How can an antibody grip a surface where hydrophobic side chains lie among lysines and acidic residues? The site on this target, a bacterial polymerase nucleotidyl transferase domain-containing protein, poses that problem: covering nonpolar surface is favorable, but taking water away from a charge is costly unless a partner replaces it. Every structure and outcome here is computed, and none comes from a binding experiment.

Target: MQKKLSSSVKIFYPQYSKEEVLEKIREALPQLSENLPLVLVVLFGSYAKGNFTAFSDIDLLVVYEDPIREDAFKIVKKSIRLRGLEPHVYSLSEFKEMENTISKMIENGVIILDKTK

Starting antibody Fv: VH: QVQLVQSGAEVKKPGSSVKVSCKASGYTFTDYDISWVRQAPGQGLEYLGIIRIETGYTNYNEKFKGRVTITADKSTSTAYMELSSLRSEDTAVYYCAREKDDYVEVEDPSNVWGQGTMVTVSS VL: DVVMTQSPLSLPVTLGQPASISCRSSQSNKFLQKFISRYWFQQRPGQSPRRLIYEASNRDSGVPDRFSGSGSGTDFTLKISRVEAEDVGVYYCMQTHLFDGTFGQGTKLEIK

A model of the two together, with the target as the first chain:
């Protein structure tokens, strides 16, 4: 959504609030789950922190049950129709191998789905 | 009544394999997970692994690296644990247990254990 | 590899008195701890184990309210407010993380 604050300044506002992003992801999970056996979904990056701009990516971790699916990234992009979505898609085995690296990446994240418990 | 009934005691030689069954009754088998735990005589509990019945997903304790295989047969509501290349230190009581998937709201979240299966590995 | 350390390993208690068992996880990464589930189990003599506490502080159905669990981070605790004769047995803490489970060594509770 674009709003003018004064006649000489253009301010670009993000299309979605953090809460709208969370809601849209949650609404997409049932369909996504039908096509990919989800284990963990975490919103991270600027949207999770609340410091996003109009040009920020929507960073989303998606972890699914083994074995590796070559179409997993495509399934996520197709199921979650958010402009600027940047999915980070791993099988559970891949996630475990990179766990320390990924944990730093998502440390301020919002957990949307956790089936590991 | 929810119940897990395991196969009978086994005596095995080193280097062989054992396959323990765990038959579930009284609930919807595919709504839960089955985990496997063992206990050597006079010792503590040791986790072996888990199977998510719905999807067939398995995860194993790395200590058993390639020696343990957990399977399930949905048509008979039975889970299995196979341990290969048996050693004397594998002598233990082997338990199966029903685990709740925290994502799925189920009417009965209780943790239910089988009666245990004694496996003795001796020459 | 995660190590679960229980204290004490032997716990003689007078009937009617409180008991406390602690458990410490070697998993020190604070963020990874968000994906950890914490449990307590009881094993009475000659019986299969029974879960008492799940997710650190929730009692399972049929578990008396004298049992309580608490804890955060690497440390969690099982408390029995007033020990009864039926509480004799071995108590195990357990941690799960991404379907990997680890038990503590066990604490043998006995009546003095």
């Amino acid at each position: 959504m674009q709003k003018k604050l004064s006649s000489s300044v253009k301010i670009f506002y993000p299309q979605y609030s953090k809460e709208e992003v969370l809601e849209k992801i949650r609404e997409a999970l049932p369909q996504l789950s039908e096509n990919l056996p989800l284990v963990l979904v975490v919103l991270f990056g600027s949207y999770a922190k609340g410091n996003f701009t109009a040009f920020s990516d929507i960073d989303l971790l998606v972890v699914y049950e083994d074995p590796i699916r070559e179409d997993a990234f495509k399934i996520v992009k197709k199921s979650i129709r958010l402009r600027g979505l940047e999915p980070h898609v791993y099988s559970l085995s891949e996630f475990k191998e990179m766990e320390n690296t990924i944990s730093k990446m998502i440390e301020n994240g919002v957990i949307i789905l956790d089936k590991t418990k | 009544q929810v119940q897990l009934v395991q196969s009978g005691a086994e005596v095995k030689k080193p280097g062989s394999s054992v396959k323990v069954s765990c038959k579930a009754s009284g609930y919807t088998f595919t709504d839960y997970d089955i985990s496997w735990v063992r206990q050597a005589p006079g010792q503590g509990l040791e986790y072996l692994g888990i199977i998510r019945i719905e999807t067939g997903y398995t995860n194993y304790n790395e200590k058993f690296k390639g020696r343990v295989t957990i399977t399930a047969d949905k048509s008979t509501s039975t889970a299995y644990m196979e341990l290969s290349s048996l050693r004397s230190e594998d002598t233990a009581v082997y338990y199966c247990a029903r685990e709740k998937d925290d994502y799925v709201e189920v009417e009965d979240p209780s943790n239910v254990w089988g009666q245990g299966t004694m496996v003795t590995v001796s020459s | 590899d995660v190590v679960m350390t229980q204290s004490p390993l032997s716990l003689p208690v007078t009937l009617g008195q409180p008991a406390s068992i602690s458990c410490r996880s070697s998993q020190s990464n604070k963020f990874l701890q968000k994906f950890i589930s914490r449990y307590w189990f009881q094993q009475r003599p000659g019986q299969s184990p029974r879960r008492l506490i799940y997710e650190a502080s929730n009692r399972d159905s049929g578990v008396p309210d004298r049992f309580s669990g608490s804890g955060s981070g690497t440390d969690f605790t099982l408390k029995i407010s007033r020990v009864e004769a039926e509480d004799v047995g071995v108590y195990y803490c357990m941690q799960t993380h991404l379907f990997d489970g680890t038990f503590g060594q066990g604490t043998k509770l006995e009546i003095k």

Binder residues are marked HC (heavy chain) or LC (light chain), and unmarked residues belong to the target. Numbering is sequential along each chain. The starting design serves as the current lead until a variant displaces it.

## Step 1: Both CDR3 loops

What happens when HC Asp102→Arg, HC Tyr103→Arg and LC Leu98→Asp are made together?

Result: The variant is far less likely to bind, by the model, and is set aside. In the current lead, HC Asp102 rests against Lys117, HC Tyr103 against Leu113 and Lys115, and LC Leu98 among Leu92, Phe95, Lys96 and Thr116. The variant cannot be placed reliably. Arginines near lysines and a carboxylate in a hydrophobic spot are plausible liabilities, but their effects cannot be separated.

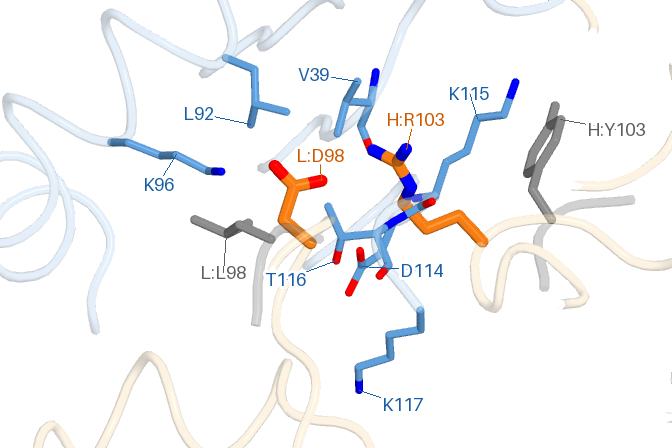
HC Tyr103→Arg and LC Leu98→Asp overlaid on the earlier pose, with old side chains gray, new ones orange and target residues, including Leu92, Lys96 and Lys115, blue. Here and below, any dashes link polar atoms that lie close in one sampled model; the discussion ignores those that don't recur across predictions.

## Step 2: LC position 100

How does LC Asp100→Tyr, in CDR-L3, fare?

Result: The model makes binding much less likely, so the aspartate stays. It forms a salt bridge with Lys96, which neutral tyrosine cannot do. No dependable pose emerges for the variant, suggesting that the charge pair matters or the ring does not fit.

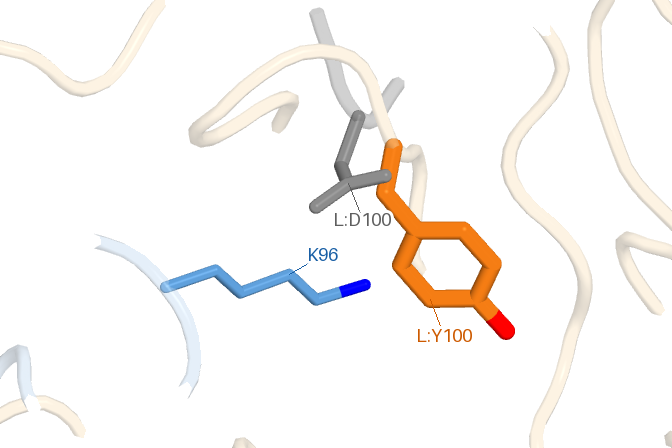
LC Asp100→Tyr beside target Lys96.

## Step 3: HC position 103

What does HC Tyr103→Asp do in CDR-H3?

Result: This design is more likely to bind, by the model, and becomes the current lead. Tyrosine touches Leu113 and Lys115, while aspartate here keeps only Lys115. A negative charge probably suits that lysine, although no salt bridge appears. Elsewhere, LC Phe35 gains contact with Phe95 and LC Leu32 loses Ser103.

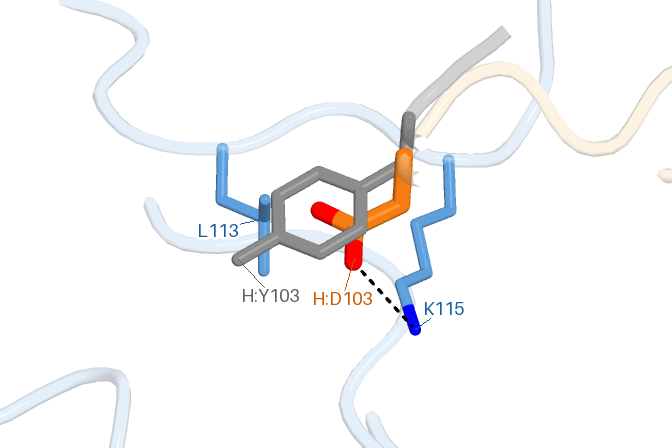
HC Tyr103→Asp with target Leu113 and Lys115.

## Step 4: LC position 98

Does LC Leu98→Gly, in CDR-L3, help or hurt?

Result: Predicted binding becomes far less likely, and leucine is retained. It nestles against Phe95, Lys96 and Thr116, and its backbone hydrogen-bonds to Lys96. Glycine removes the side chain and loosens the backbone, either of which could explain why the variant finds no clear seat.

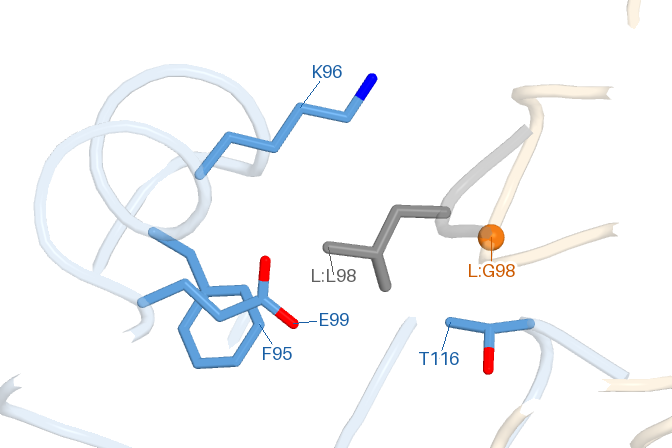
LC Leu98→Gly superimposed on the earlier pose, near target Phe95, Lys96 and Thr116.

## Step 5: Both CDR3 loops

What follows from combining HC Asp103→Glu, LC Leu98→Thr and LC Phe99→Trp?

Result: By the model, the combination is much less likely to bind, and none of it is kept. In the current lead, HC Asp103 meets Lys115, LC Leu98 lies against Phe95, and LC Phe99 covers Leu92 and Thr116. The variant's placement is uncertain. A more polar residue beside a bulkier ring may spoil the fit of CDR-L3, but no single change can be blamed.

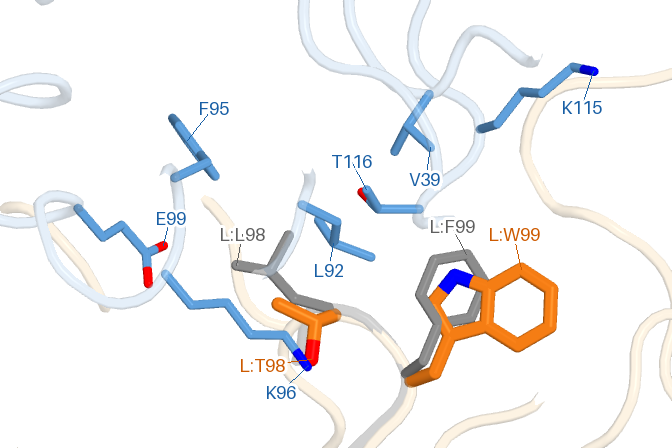
LC Leu98→Thr and LC Phe99→Trp laid over the earlier pose, with target Leu92, Phe95, Lys96 and Thr116.

## Step 6: HC position 31

What is the effect of HC Asp31→Asn in CDR-H1?

Result: Binding is about as likely as before, by the model, and the current lead stands. Neither residue makes a lasting contact with the target, which probably explains why removing the charge matters little.

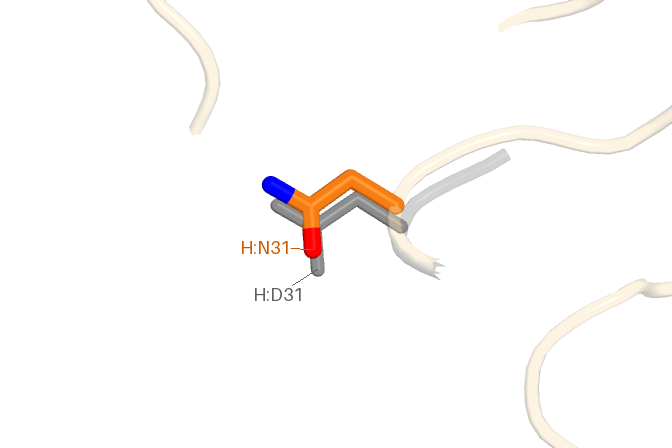
HC Asp31→Asn, with no target residue near enough to draw.

## Step 7: LC position 98

How does the design respond to LC Leu98→Ile?

Result: The model finds it far less likely to bind, so leucine remains. Leucine's fit against Phe95, Lys96 and Thr116 gives way to an uncertain pose. Isoleucine is the same size and similarly hydrophobic but branches nearer the backbone, so shape appears to matter here.

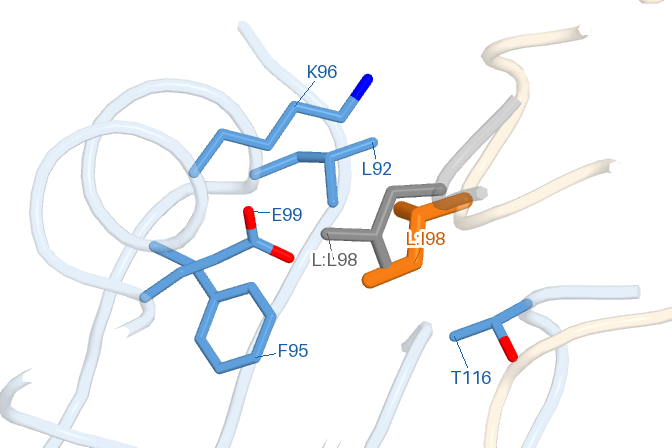
LC Leu98→Ile among target Leu92, Phe95, Lys96 and Thr116.

## Step 8: CDR-H3 and CDR-L1

What happens with HC Asp102→Ser, LC Phe31→Glu and LC Leu32→Ile together?

Result: Binding is more likely, by the model, and all three changes enter the current lead. Where HC Asp102 leans on Lys117, serine hydrogen-bonds to the backbone of Asp114 and Lys115. LC Phe31 touches Ser103, Lys104 and Glu107, whereas glutamate keeps only the oppositely charged Lys104. LC Ile32 preserves leucine's contact with Glu99. The new hydrogen bonds and the charge match may both contribute, but no change is tested alone.

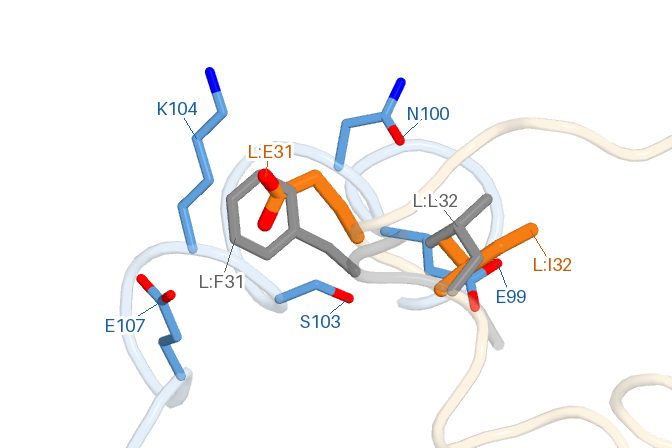
LC Phe31→Glu and LC Leu32→Ile with target Glu99, Ser103, Lys104 and Glu107.

## Step 9: LC position 35

How does LC Phe35→Arg, in CDR-L1, compare with the current lead?

Result: It is less likely to bind, by the model, and is dropped. Phenylalanine contacts Leu40, Phe95 and Ile106, while arginine reaches the first two but loses Ile106. A flexible, charged side chain presumably covers this hydrophobic cluster less well than a ring.

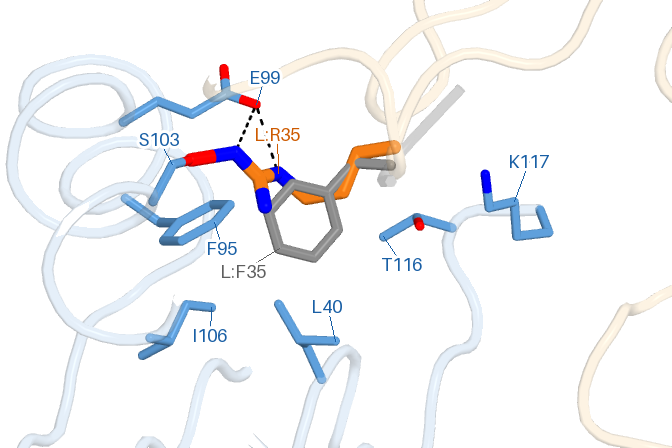
LC Phe35→Arg near target Leu40, Phe95 and Ile106.

## Step 10: LC position 98

What does LC Leu98→Phe do?

Result: The modelled likelihood of binding falls, and leucine keeps its place. The ring retains Phe95 and Lys96 and adds Val39 and Leu92, but the backbone hydrogen bond to Lys96 disappears. HC Tyr57 also loses Leu92, and LC Phe99 loses Lys115. The larger side chain seems to gain its contacts at its neighbors' expense.

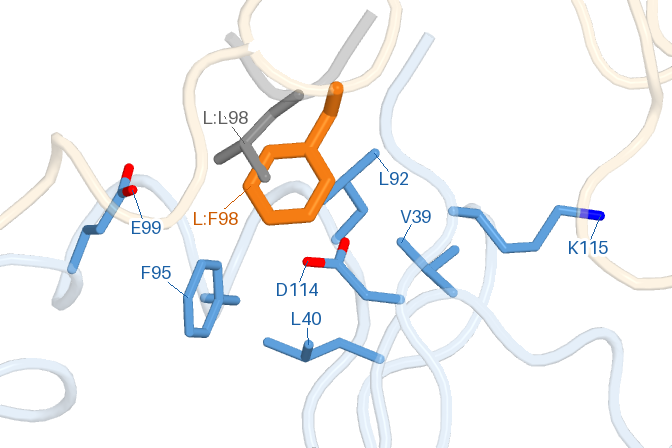
LC Leu98→Phe with target Val39, Leu92 and Phe95.

## Step 11: LC position 36

Does LC Ile36→Asp, in CDR-L1, help or hurt?

Result: By the model, this variant is far less likely to bind, and it is not kept. Both residues only graze Lys117, so direct contacts explain little. However, the hydrogen bonds from LC Asn29 to Asn100 and from the LC Lys34 backbone to Lys117 vanish, suggesting that isoleucine supports the loop's shape.

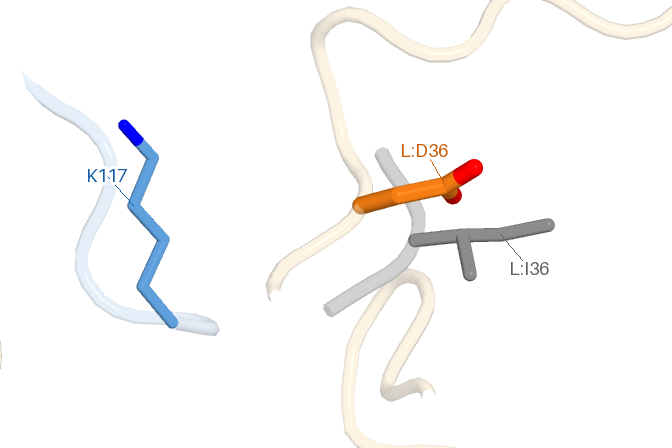
LC Ile36→Asp near target Lys117.

## Step 12: HC position 103

How does HC Asp103→Phe fare?

Result: The model rates binding as less likely, so aspartate stays. In the current lead it touches both Leu113 and Lys115, while phenylalanine meets only Leu113. Together with step 3, this suggests that a small acidic residue suits the lysine's surroundings better than an aromatic one.

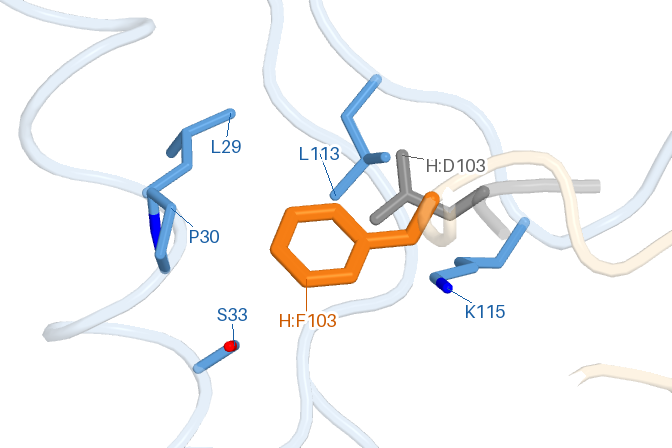
HC Asp103→Phe with target Leu29, Pro30, Ser33, Leu113 and Lys115.

## Step 13: LC position 99

What is the effect of LC Phe99→His in CDR-L3?

Result: Binding becomes much less likely in the model, leaving the current lead unchanged. Phenylalanine lies against Val39, Leu92, Lys115 and Thr116. Histidine keeps Thr116 and hydrogen-bonds to the Lys115 backbone, but gives up Val39 and Leu92. The polar bond apparently cannot repay the lost hydrophobic packing.

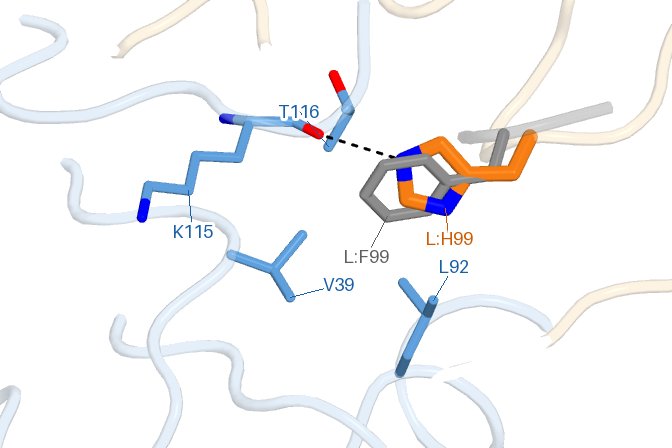
LC Phe99→His among target Val39, Leu92, Lys115 and Thr116.

## Step 14: LC position 97

What follows from LC His97→Asp in CDR-L3?

Result: The design is far less likely to bind, by the model, and histidine is retained. Histidine sits against Glu99 and hydrogen-bonds to it, while the variant has no trustworthy pose. Aspartate would face another carboxylate, probably replacing that bond with repulsion.

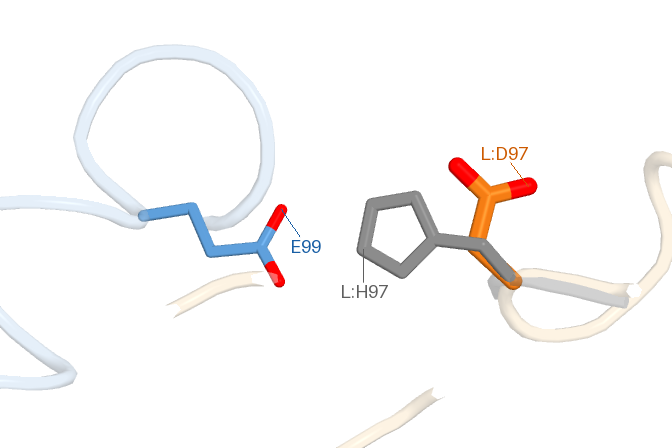
LC His97→Asp overlaid on the earlier pose, beside target Glu99.

## Step 15: HC position 101

How does the design respond to HC Asp101→Val in CDR-H3?

Result: The model makes it far more likely to bind, and it becomes the current lead. Aspartate only brushes Lys115, whereas valine settles against it. HC Ser102 gains hydrogen bonds to the backbone of Thr116 and Lys117. HC Arg52 now bonds to the Lys115 backbone and no longer sits close to that lysine's positive charge. Valine may suit the lysine's hydrocarbon stem and help position these neighbors.

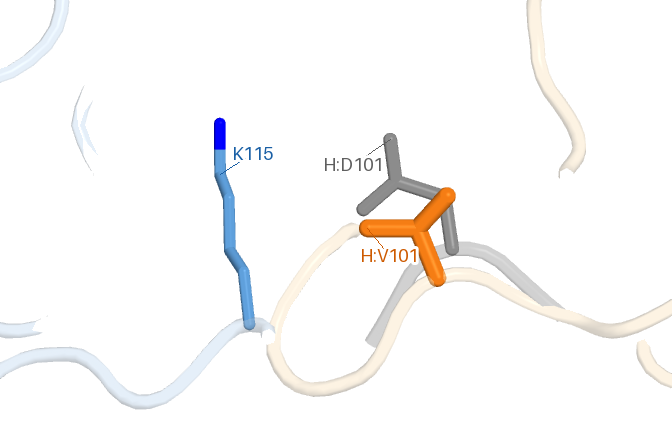
HC Asp101→Val beside target Lys115.

## Step 16: HC position 52

What does HC Arg52→Glu do in CDR-H2?

Result: Predicted binding is much less likely, so arginine stays. It forms a salt bridge with Glu65 and a hydrogen bond to the Lys115 backbone. Glutamate makes a salt bridge with Lys115 instead, while HC Thr55 loses Glu65 and HC Tyr57 loses Leu92. Although HC Asn59 picks up a hydrogen bond to Glu65, the new arrangement appears to be a poor substitute.

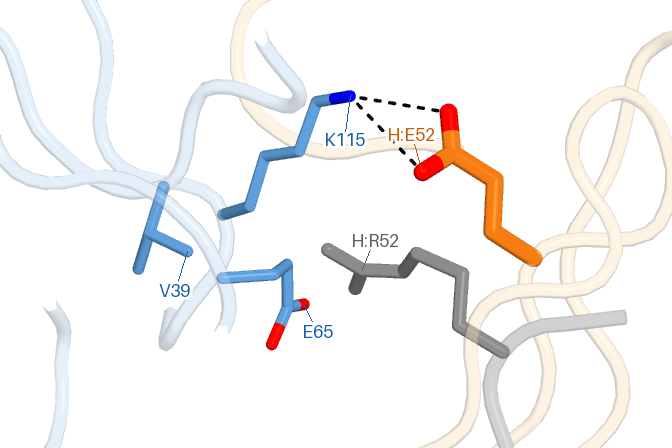
HC Arg52→Glu with target Val39, Glu65 and Lys115.

## What the target wants

The best design is that of step 15, which is far more likely to bind than the start, by the model. It carries HC Asp101→Val, HC Asp102→Ser, HC Tyr103→Asp, LC Phe31→Glu and LC Leu32→Ile.

Final design: VH: QVQLVQSGAEVKKPGSSVKVSCKASGYTFTDYDISWVRQAPGQGLEYLGIIRIETGYTNYNEKFKGRVTITADKSTSTAYMELSSLRSEDTAVYYCAREKVSDVEVEDPSNVWGQGTMVTVSS VL: DVVMTQSPLSLPVTLGQPASISCRSSQSNKEIQKFISRYWFQQRPGQSPRRLIYEASNRDSGVPDRFSGSGSGTDFTLKISRVEAEDVGVYYCMQTHLFDGTFGQGTKLEIK

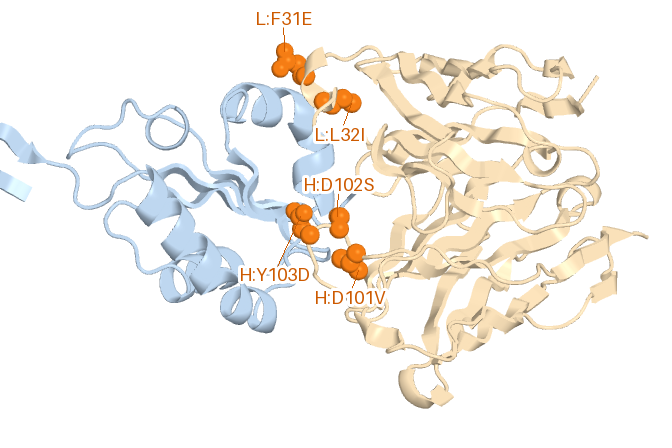
The final complex, with the target pale blue, the binder pale orange and side chains that differ from the start shown as orange spheres.

The predictions favor a closely fitted hydrophobic center: LC Leu98 against Phe95, LC Phe99 against Val39 and Leu92, and LC Phe35 against Leu40, Phe95 and Ile106. Around it they favor matched polar partners, with LC Asp100 facing Lys96, LC His97 facing Glu99, and HC Arg52 and HC Thr55 facing Glu65.

Along the target's tail, from Asp114 to Lys117, the preference is for compact residues: nonpolar HC Val101, acidic HC Asp103 and hydrogen-bonding HC Ser102. Support for that serine, like that for LC Glu31 and LC Ile32, comes only from a combined change.

The predictions argue against reshaping LC Leu98, even to isoleucine, and against polar replacements for the central phenylalanines. They also disfavor an aromatic ring at HC 103 or LC 100 and an acid at HC 52, LC 36 or LC 97. Despite the site's many lysines, negative charge is favored only at particular positions, and not where it costs an existing partner or hydrogen bond.